The target was the bacterial toxin Doc.

Target sequence: MSAANDAWVWLSLQLIHAVHEEQLAEHGGPAGVRDEGLLVSAMGRPQNRALYESPDAAALAASYAFGIARNHPFTDGNKRTAFVAMEVFLDLNGFELRATDHDCVLTTLKLAAGQLDEEALAEWVRAHLAPRSS

Starting minibinder sequence: DDDVEDVFERFLKNRPDLSPPWRKKMKKFIKHLIELVKDSGYSDDEIADIVLRLYDRWWRFYQLFDQIDDDDDQ

In silico complex, binder last:
Amino acid sequence: MSAANDAWVWLSLQLIHAVHEEQLAEHGGPAGVRDEGLLVSAMGRPQNRALYESPDAAALAASYAFGIARNHPFTDGNKRTAFVAMEVFLDLNGFELRATDHDCVLTTLKLAAGQLDEEALAEWVRAHLAPRSS
Amino acid sequence: DDDVEDVFERFLKNRPDLSPPWRKKMKKFIKHLIELVKDSGYSDDEIADIVLRLYDRWWRFYQLFDQIDDDDDQ
């Protein structure tokens, strides 16, 4: 593991907005950002942790998802966007989340309901994480 | 722009069923993904593979999520 920010591909605000638009149904529904500042805060926490700690991929992915779910920056689609942001981060950094689709949805709902804290989510991710390929 | 179209066309070959509104949203995602990883050494083939894996999961996740919880937020 290299120094904090050197090894990781971090999510950008532009990418997360695109993820959010993908997670909304094509039927439409309330789109948009309820509070951009809350999104910026959520997106910055994993990078800040990496500056001062030595988090693994699971911890960083969980930090993205937890921040989005708790800060609730979008009008709609916060639950789905939170989980997908985590999975995008993992894939871009060479990992694969090995969990069934049902487990992913149930974990997302627990997170949104306040039934999973950041550490518990990180442990769930860690238990289901594998390197890509091979 | 040519990189975006190349990745998108590779993706679309595997998902010709994708409706026009989804195509536009996926192309926007691919654009920002390429911008994000341009200095990280990913090839267009690798980016297309990432997009395919993520989209297949997202589609299944989205469909199941709607069956279980229709009401995401207020």
């Amino acid at each position: 593991m290299s120094a904090a920010n050197d090894a990781w591909v971090w999510l950008s605000l532009q990418l997360i907005h695109a993820v959010h638009e993908e997670q909304l149904a094509e039927h439409g529904g309330p789109a948009g950002v309820r509070d951009e500042g809350l999104l910026v805060s959520a997106m910055g926490r994993p990078q800040n942790r990496a500056l001062y700690e030595s988090p693994d991929a699971a911890a960083l992915a969980a930090s993205y998802a937890f921040g989005i779910a708790r800060n609730h920056p979008f009008t709609d689609g916060n639950k789905r966007t939170a989980f997908v942001a985590m999975e995008v981060f993992l894939d871009l950094n060479g990992f694969e989340l090995r969990a069934t689709d049902h487990d992913c949805v149930l974990t997302t709902l627990k997170l949104a309901a306040g039934q999973l804290d950041e550490e518990a989510l990180a442990e769930w991710v860690r238990a289901h994480l594998a390197p890509r390929s091979s | 722009d040519d990189d975006v179209e190349d990745v998108f066309e590779r993706f679309l070959k595997n998902r010709p069923d994708l409706s026009p509104p989804w195509r536009k949203k996926m192309k926007k995602f691919i654009k920002h993904l390429i911008e994000l990883v341009k200095d990280s050494g990913y090839s267009d083939d690798e980016i297309a593979d990432i997009v395919l894996r993520l989209y297949d999961r997202w589609w299944r996740f989205y469909q199941l999520f709607d069956q279980i919880d229709d009401d995401d937020d207020q």

All structures and binding outcomes described here came from computational prediction, and none was measured.

## Variant 1: positions 29, 50 and 54

Tryptophan in place of Phe29, with histidines in place of Ile50 and Leu54, was predicted to diminish binding severely. Originally, binder Phe29 lay against the target's Leu15, Ala18 and Val19, while Ile50 met Doc's Asp91 and Leu54 its Glu87 and Val88. The variant could not be placed reliably, so its contacts were unknown. A bulkier ring and two polar side chains may have disrupted the packing together. The starting design remained the template.

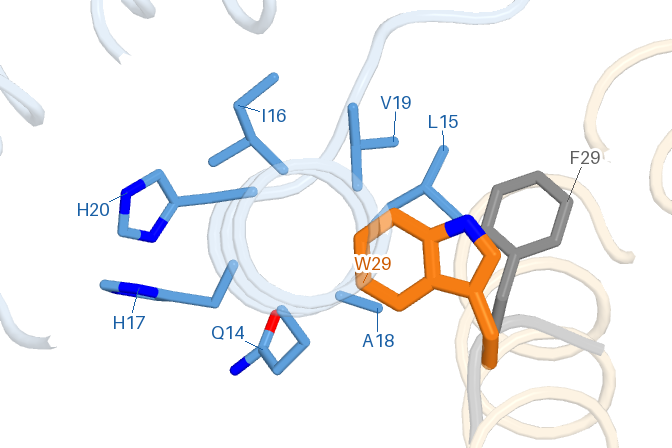
Tryptophan in place of Phe29, overlaid on the earlier pose near Doc's Leu15, Ala18 and Val19, with the old side chain gray, the new one orange and target residues blue. Here and below, any dashes link polar atoms that lie close in one sampled model; the text goes by what most predictions agree on, which may be fewer bonds.

## Variant 2: positions 40, 58 and 65

With lysine in place of Ser40, tyrosine in place of Trp58 and valine in place of Phe65, predicted affinity fell. Lys40 settled against Doc's Val9, but position 58 lost the target's Val19, and position 65 lost its Lys79, Thr108 and Leu109. Reduced hydrophobic coverage was a plausible cause, though the effects could not be separated. None was kept.

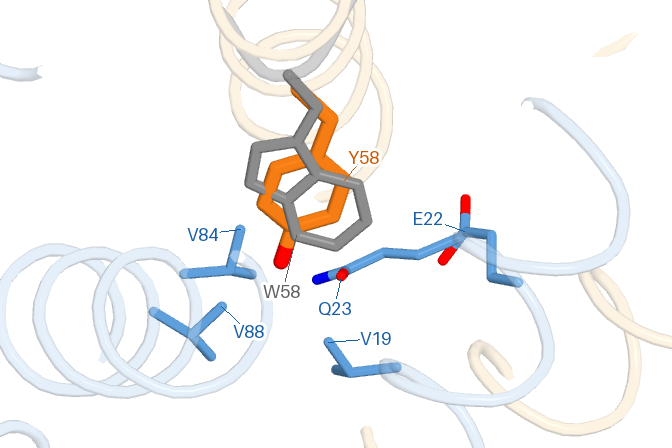
Tyrosine in place of Trp58, beside Doc's Val19, Glu22 and Val84.

## Variant 3: position 29

Tyrosine in place of Phe29 was expected to give a weaker binder. The ring left Doc's Leu15, Ala18 and Val19 and only grazed its Glu22. The binder shifted, and its His32 lost the target's Gln14 and Leu15. The added hydroxyl was probably unwelcome on this nonpolar patch, and phenylalanine stayed.

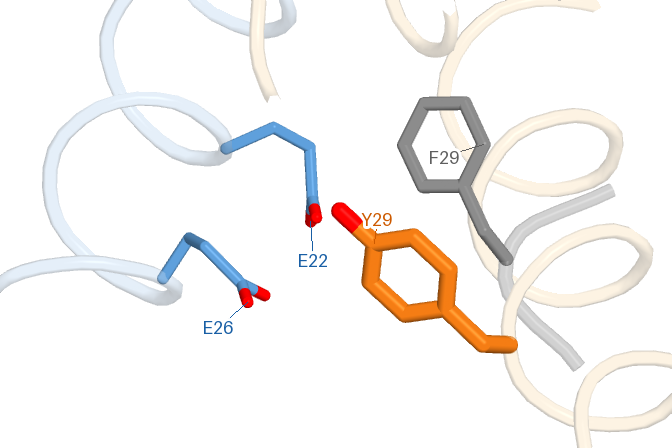
Tyrosine in place of Phe29 near Doc's Glu22 and Glu26, with the old binder overlaid on the new pose.

## Variant 4: position 54

Phenylalanine in place of Leu54 left predicted affinity about the same. The ring retained leucine's contacts with Doc's Glu87 and Val88 and also reached its Asp91, while contacts elsewhere were both gained and lost. The site apparently had room for a larger hydrophobic group without rewarding it, so leucine was retained.

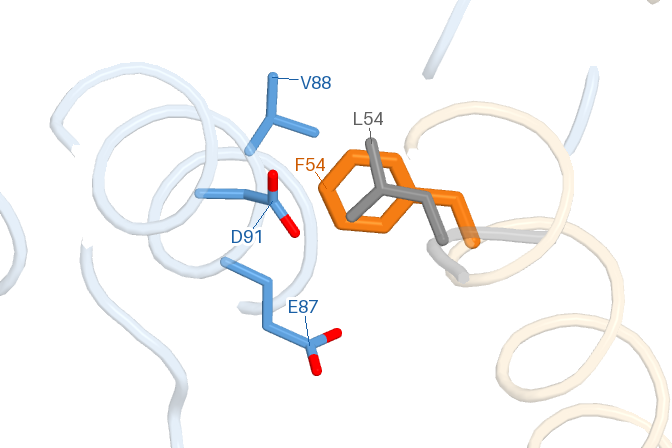
Phenylalanine in place of Leu54, beside Doc's Glu87, Val88 and Asp91.

## Variant 5: positions 26, 53 and 60

Asparagine in place of Met26, plus lysines in place of Arg53 and Arg60, was predicted to destabilize the complex. Position 26 lost its backbone hydrogen bond to Doc's Glu22. Lys53 paired with the target's Glu87 and Asp91, but Lys60 touched its Asp101 without arginine's salt bridge. The binder also moved, pulling Phe29 off Doc's Leu15 and Ala18. Conserving charge was evidently not enough in this combination, which was dropped.

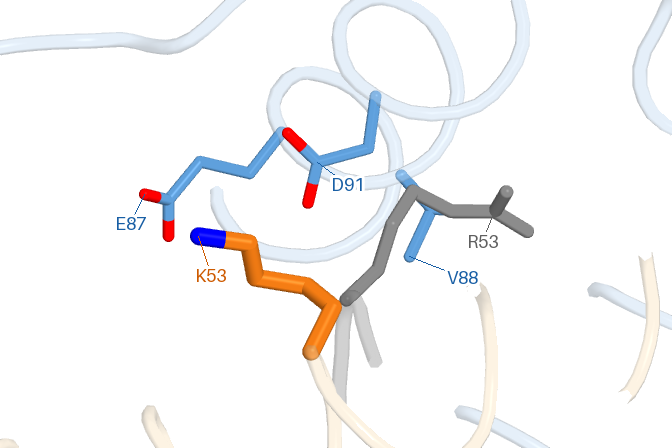
Lysine in place of Arg53 near Doc's Glu87, Val88 and Asp91, with the old binder overlaid on the new pose.

## Variant 6: position 62

Leucine in place of Tyr62 made no appreciable difference to predicted binding. Both side chains rested against Doc's Arg80, suggesting that this contact needed neither an aromatic ring nor a hydroxyl. The template kept tyrosine.

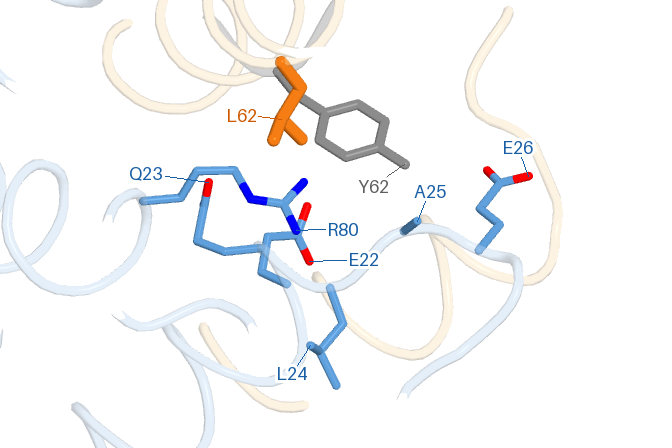
Leucine in place of Tyr62, with Doc's Glu22, Gln23 and Arg80.

## Variant 7: position 28

The variant with glutamate in place of Lys28 was expected to bind about as well as the template. Reversing the charge removed a salt bridge to Doc's Glu21, but binder Lys25, one helical turn away, formed its own. That handover may have offset the loss. The substitution was not adopted.

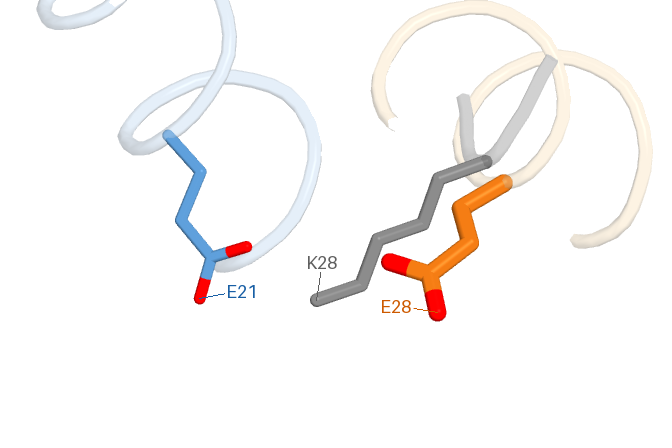
Glutamate in place of Lys28, near Doc's Glu21.

## Variant 8: position 72

With glutamate in place of Asp72, predicted affinity held steady. Aspartate had made hydrogen bonds with Doc's Gly77 and Lys79 and a salt bridge with its Arg80, whereas glutamate found no lasting partner. These contacts from the binder's acidic tail probably contributed little, and the template was unchanged.

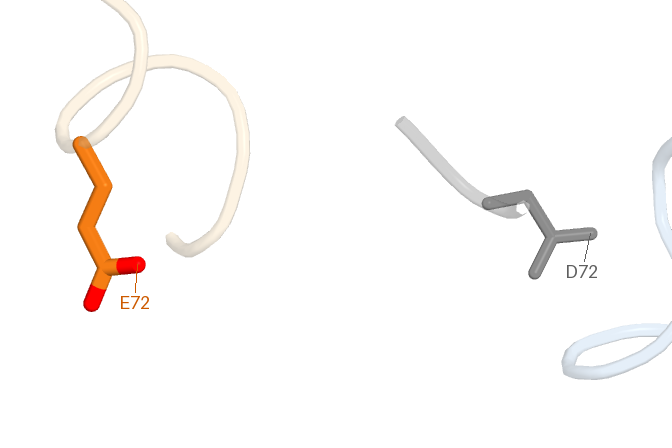
Glutamate in place of Asp72, with the old binder overlaid on the new pose and no target residue near enough to draw.

## Variant 9: position 65

Methionine in place of Phe65 was predicted to boost binding. Phenylalanine had touched Doc's Lys79, Arg80, Val105, Thr108 and Leu109, and methionine kept only the hydrophobic Val105 and Leu109. Elsewhere, binder Lys25 paired with the target's Glu21 and binder Tyr62 reached its Gln23. A flexible chain may have fitted this surface more easily than a rigid ring, while offering reach that the valine of variant 2 lacked. This variant became the template.

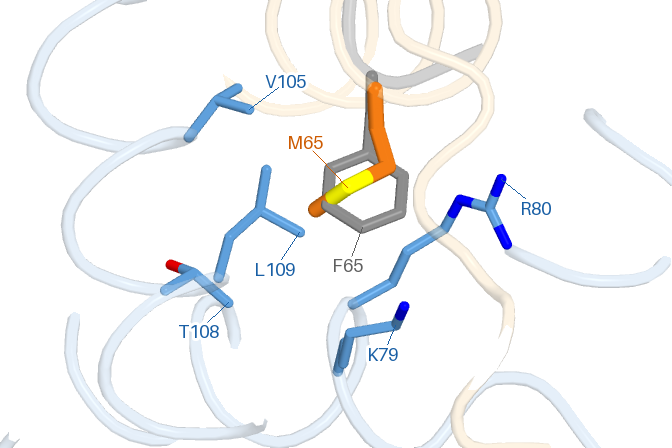
Methionine in place of Phe65, among Doc's Lys79, Arg80, Val105, Thr108 and Leu109.

## Variant 10: position 72

Lysine in place of Asp72 was predicted neither to stabilize nor to destabilize the complex. In this template, aspartate formed a salt bridge with Doc's Lys79, while lysine made no persistent contact. As in variant 8, the position seemed to matter little, even with its charge reversed. Aspartate stayed.

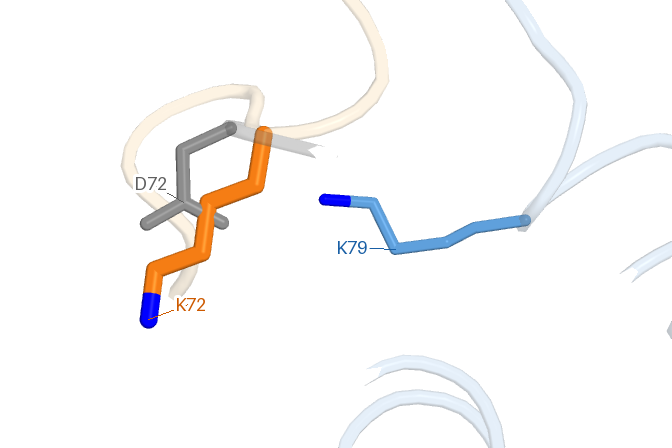
Lysine in place of Asp72, near Doc's Lys79.

## Variant 11: position 53

Predicted affinity fell with serine in place of Arg53. Arginine had formed a salt bridge with Doc's Asp91 and lain against its Arg132, and the short serine reached neither. Those interactions apparently outweighed any repulsion between the two arginines, and the template kept Arg53.

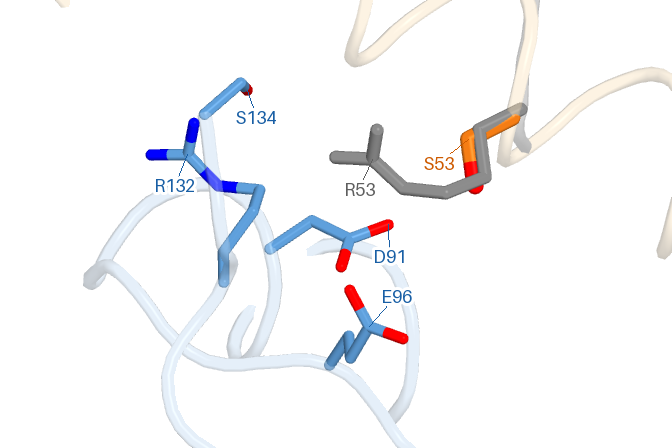
Serine in place of Arg53, with Doc's Asp91, Glu96 and Arg132.

## Variant 12: position 21

Tyrosine in place of Pro21 was expected to give an equally strong binder. Proline had made no consistent contact, and tyrosine reached Doc's Ala25. Touching so small a side chain perhaps buried too little surface to matter, and the substitution was not carried forward.

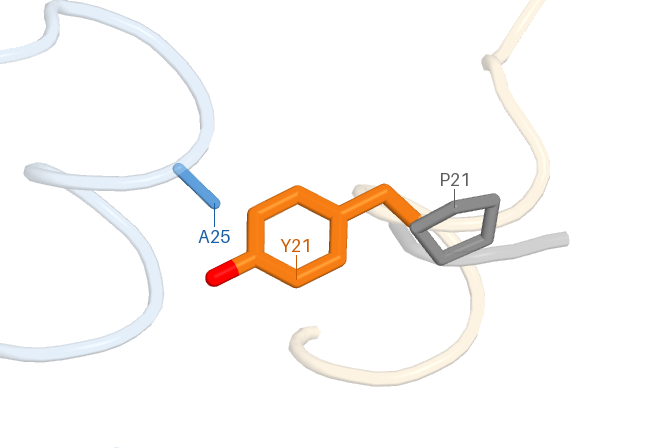
Tyrosine in place of Pro21, beside Doc's Ala25.

## Variant 13: position 54

Tyrosine in place of Leu54 was predicted to diminish binding. The side chain moved from Doc's Glu87 and Val88 to its Val19 and Val84, and binder Leu33 lost the target's Leu15. Since phenylalanine had been tolerated here, albeit on the earlier template, a hydroxyl among nonpolar groups was a likelier problem than ring size. Leucine remained.

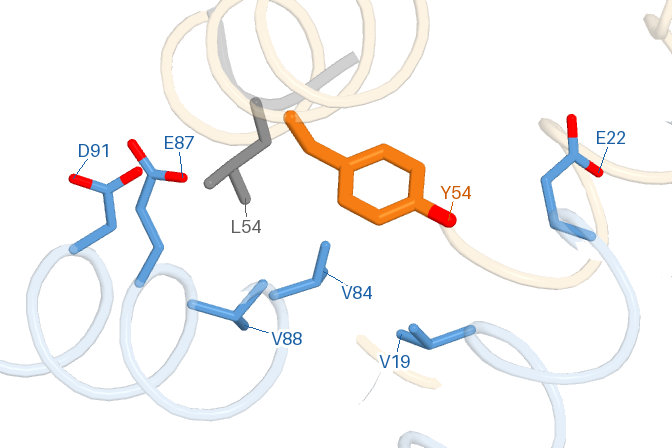
Tyrosine in place of Leu54, among Doc's Val19, Val84, Glu87 and Val88.

## Variant 14: position 60

With methionine in place of Arg60, the design was expected to be a weaker binder. Methionine still touched Doc's Asp101 and added its Val105, but could not form the salt bridge to Asp101. Extra packing seemingly did not repay the loss of that pairing, which had also disappeared in variant 5. Arginine was retained.

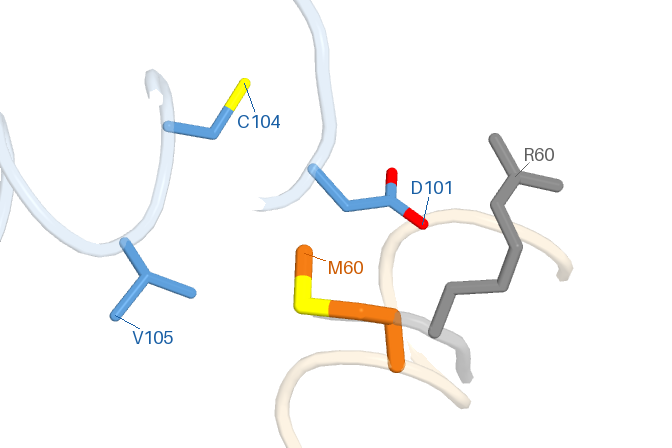
Methionine in place of Arg60, beside Doc's Asp101, Cys104 and Val105.

## Variant 15: positions 36, 46 and 62

Valine in place of Leu36, lysine in place of Glu46 and serine in place of Tyr62 were together predicted to stabilize the complex. Val36 preserved the contact with Doc's Leu15. Position 46, previously unengaged, gained a hydrogen bond to the backbone of the target's Ser134, despite lying near its positive Arg132. Ser62 gave up tyrosine's contacts with Doc's Gln23, Arg80 and Val84, but stayed against its His27 and added a hydrogen bond there. Binder Val37 and Ile50 also met the target's Leu92. The new hydrogen bonds and packing may have helped, but no single substitution could be credited. All three entered the template.

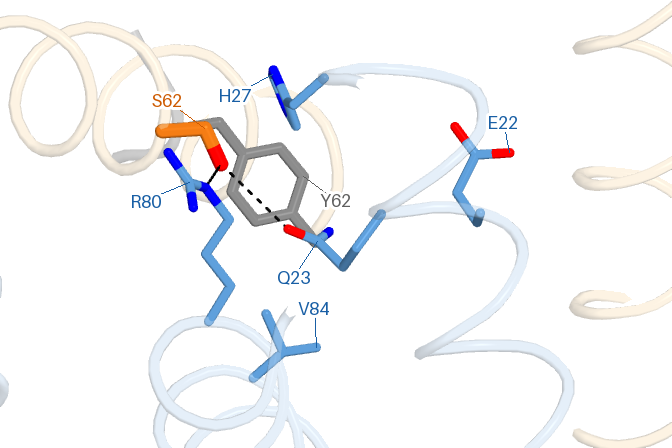
Serine in place of Tyr62, with Doc's Gln23, His27, Arg80 and Val84.

## Variant 16: position 22

With arginine in place of Trp22, predicted affinity rose. Like tryptophan, arginine lay along Doc's Ala25 and Glu26, but it also formed salt bridges with the target's Glu22 and Glu26. A long chain ending in a positive group probably suited this acidic stretch by adding charge pairing without sacrificing packing. This became the template.

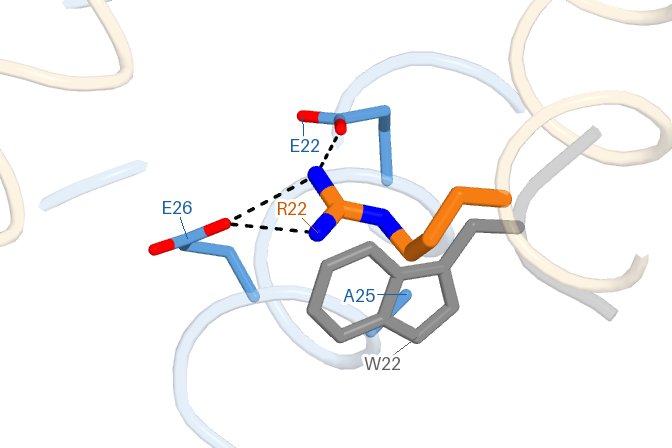
Arginine in place of Trp22, beside Doc's Glu22, Ala25 and Glu26.

## Variant 17: positions 42, 58 and 64

Phenylalanine in place of Tyr42, methionine in place of Trp58 and glutamate in place of Leu64 were predicted to diminish binding sharply. Without its hydroxyl, position 42 lost hydrogen bonds to Doc's Arg132 and Leu92 backbone. Met58 and Glu64 kept their predecessors' partners, and Glu64 added a hydrogen bond to the target's His102, but it also put a negative charge beside Doc's Asp101. Farther away, binder Phe29 lost the target's Leu15. Lost hydrogen bonds, reduced bulk and repulsion could each have contributed, and none of the substitutions was kept.

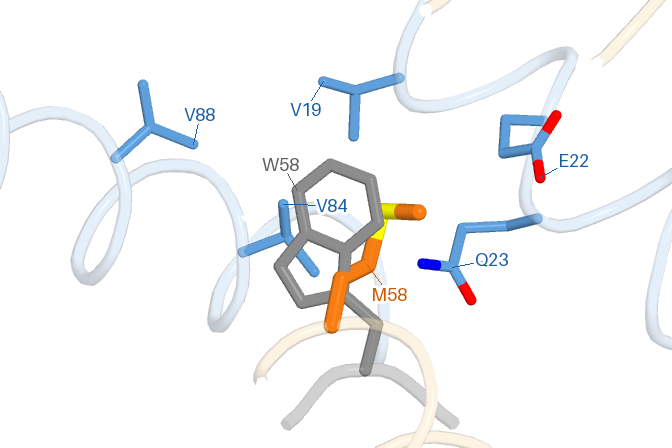
Methionine in place of Trp58, near Doc's Val19, Glu22 and Val84.

## What the predictions favored

The best design was variant 16, which was expected to be a far stronger binder than the starting design. It carried the new residues Arg22, Val36, Lys46, Ser62 and Met65.

Final sequence: DDDVEDVFERFLKNRPDLSPPRRKKMKKFIKHLIEVVKDSGYSDDKIADIVLRLYDRWWRFSQLMDQIDDDDDQ

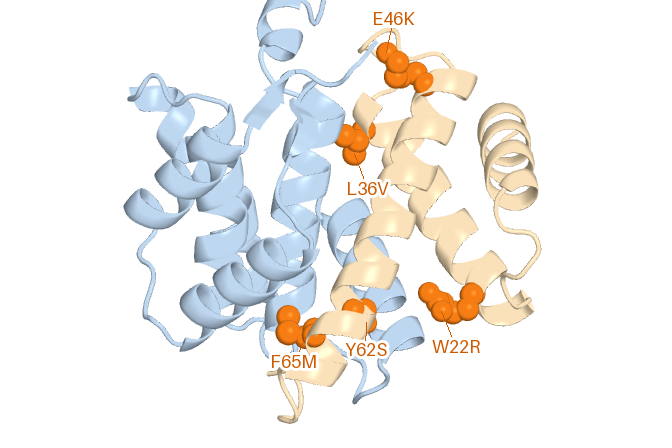
The final complex, with Doc pale blue, the binder pale orange and the side chains that differ from the start as orange spheres.

The predictions favored hydrophobic side chains along both contacting helices of the binder. On one, Phe29, Leu33 and Val36 gathered around Doc's Leu15. On the other, Leu54 and Trp58 covered the target's Val88 and Val84, while Phe61, Leu64 and Met65 lined its surface from Val105 to Leu109. Methionine was preferred to phenylalanine at 65, whereas positions 33 and 61 were never varied.

Around this core, the models favored arginines facing Doc's acids: binder Arg22 at Glu22 and Glu26, Arg53 at Asp91 and Arg60 at Asp101. Binder Arg57 bridged the target's Glu87 and Asp101 but went untested. Support for the binder's Val36, Tyr42, Lys46, Trp58, Ser62 and Leu64 came only from combined substitutions, and its positions 21, 28 and 72 were indifferent to those tried.

The predictions argued against tyrosine at binder positions 29 and 54, against uncharged replacements for Arg53 and Arg60 and, less certainly, against polar or acidic side chains at packing positions such as 50 and 64.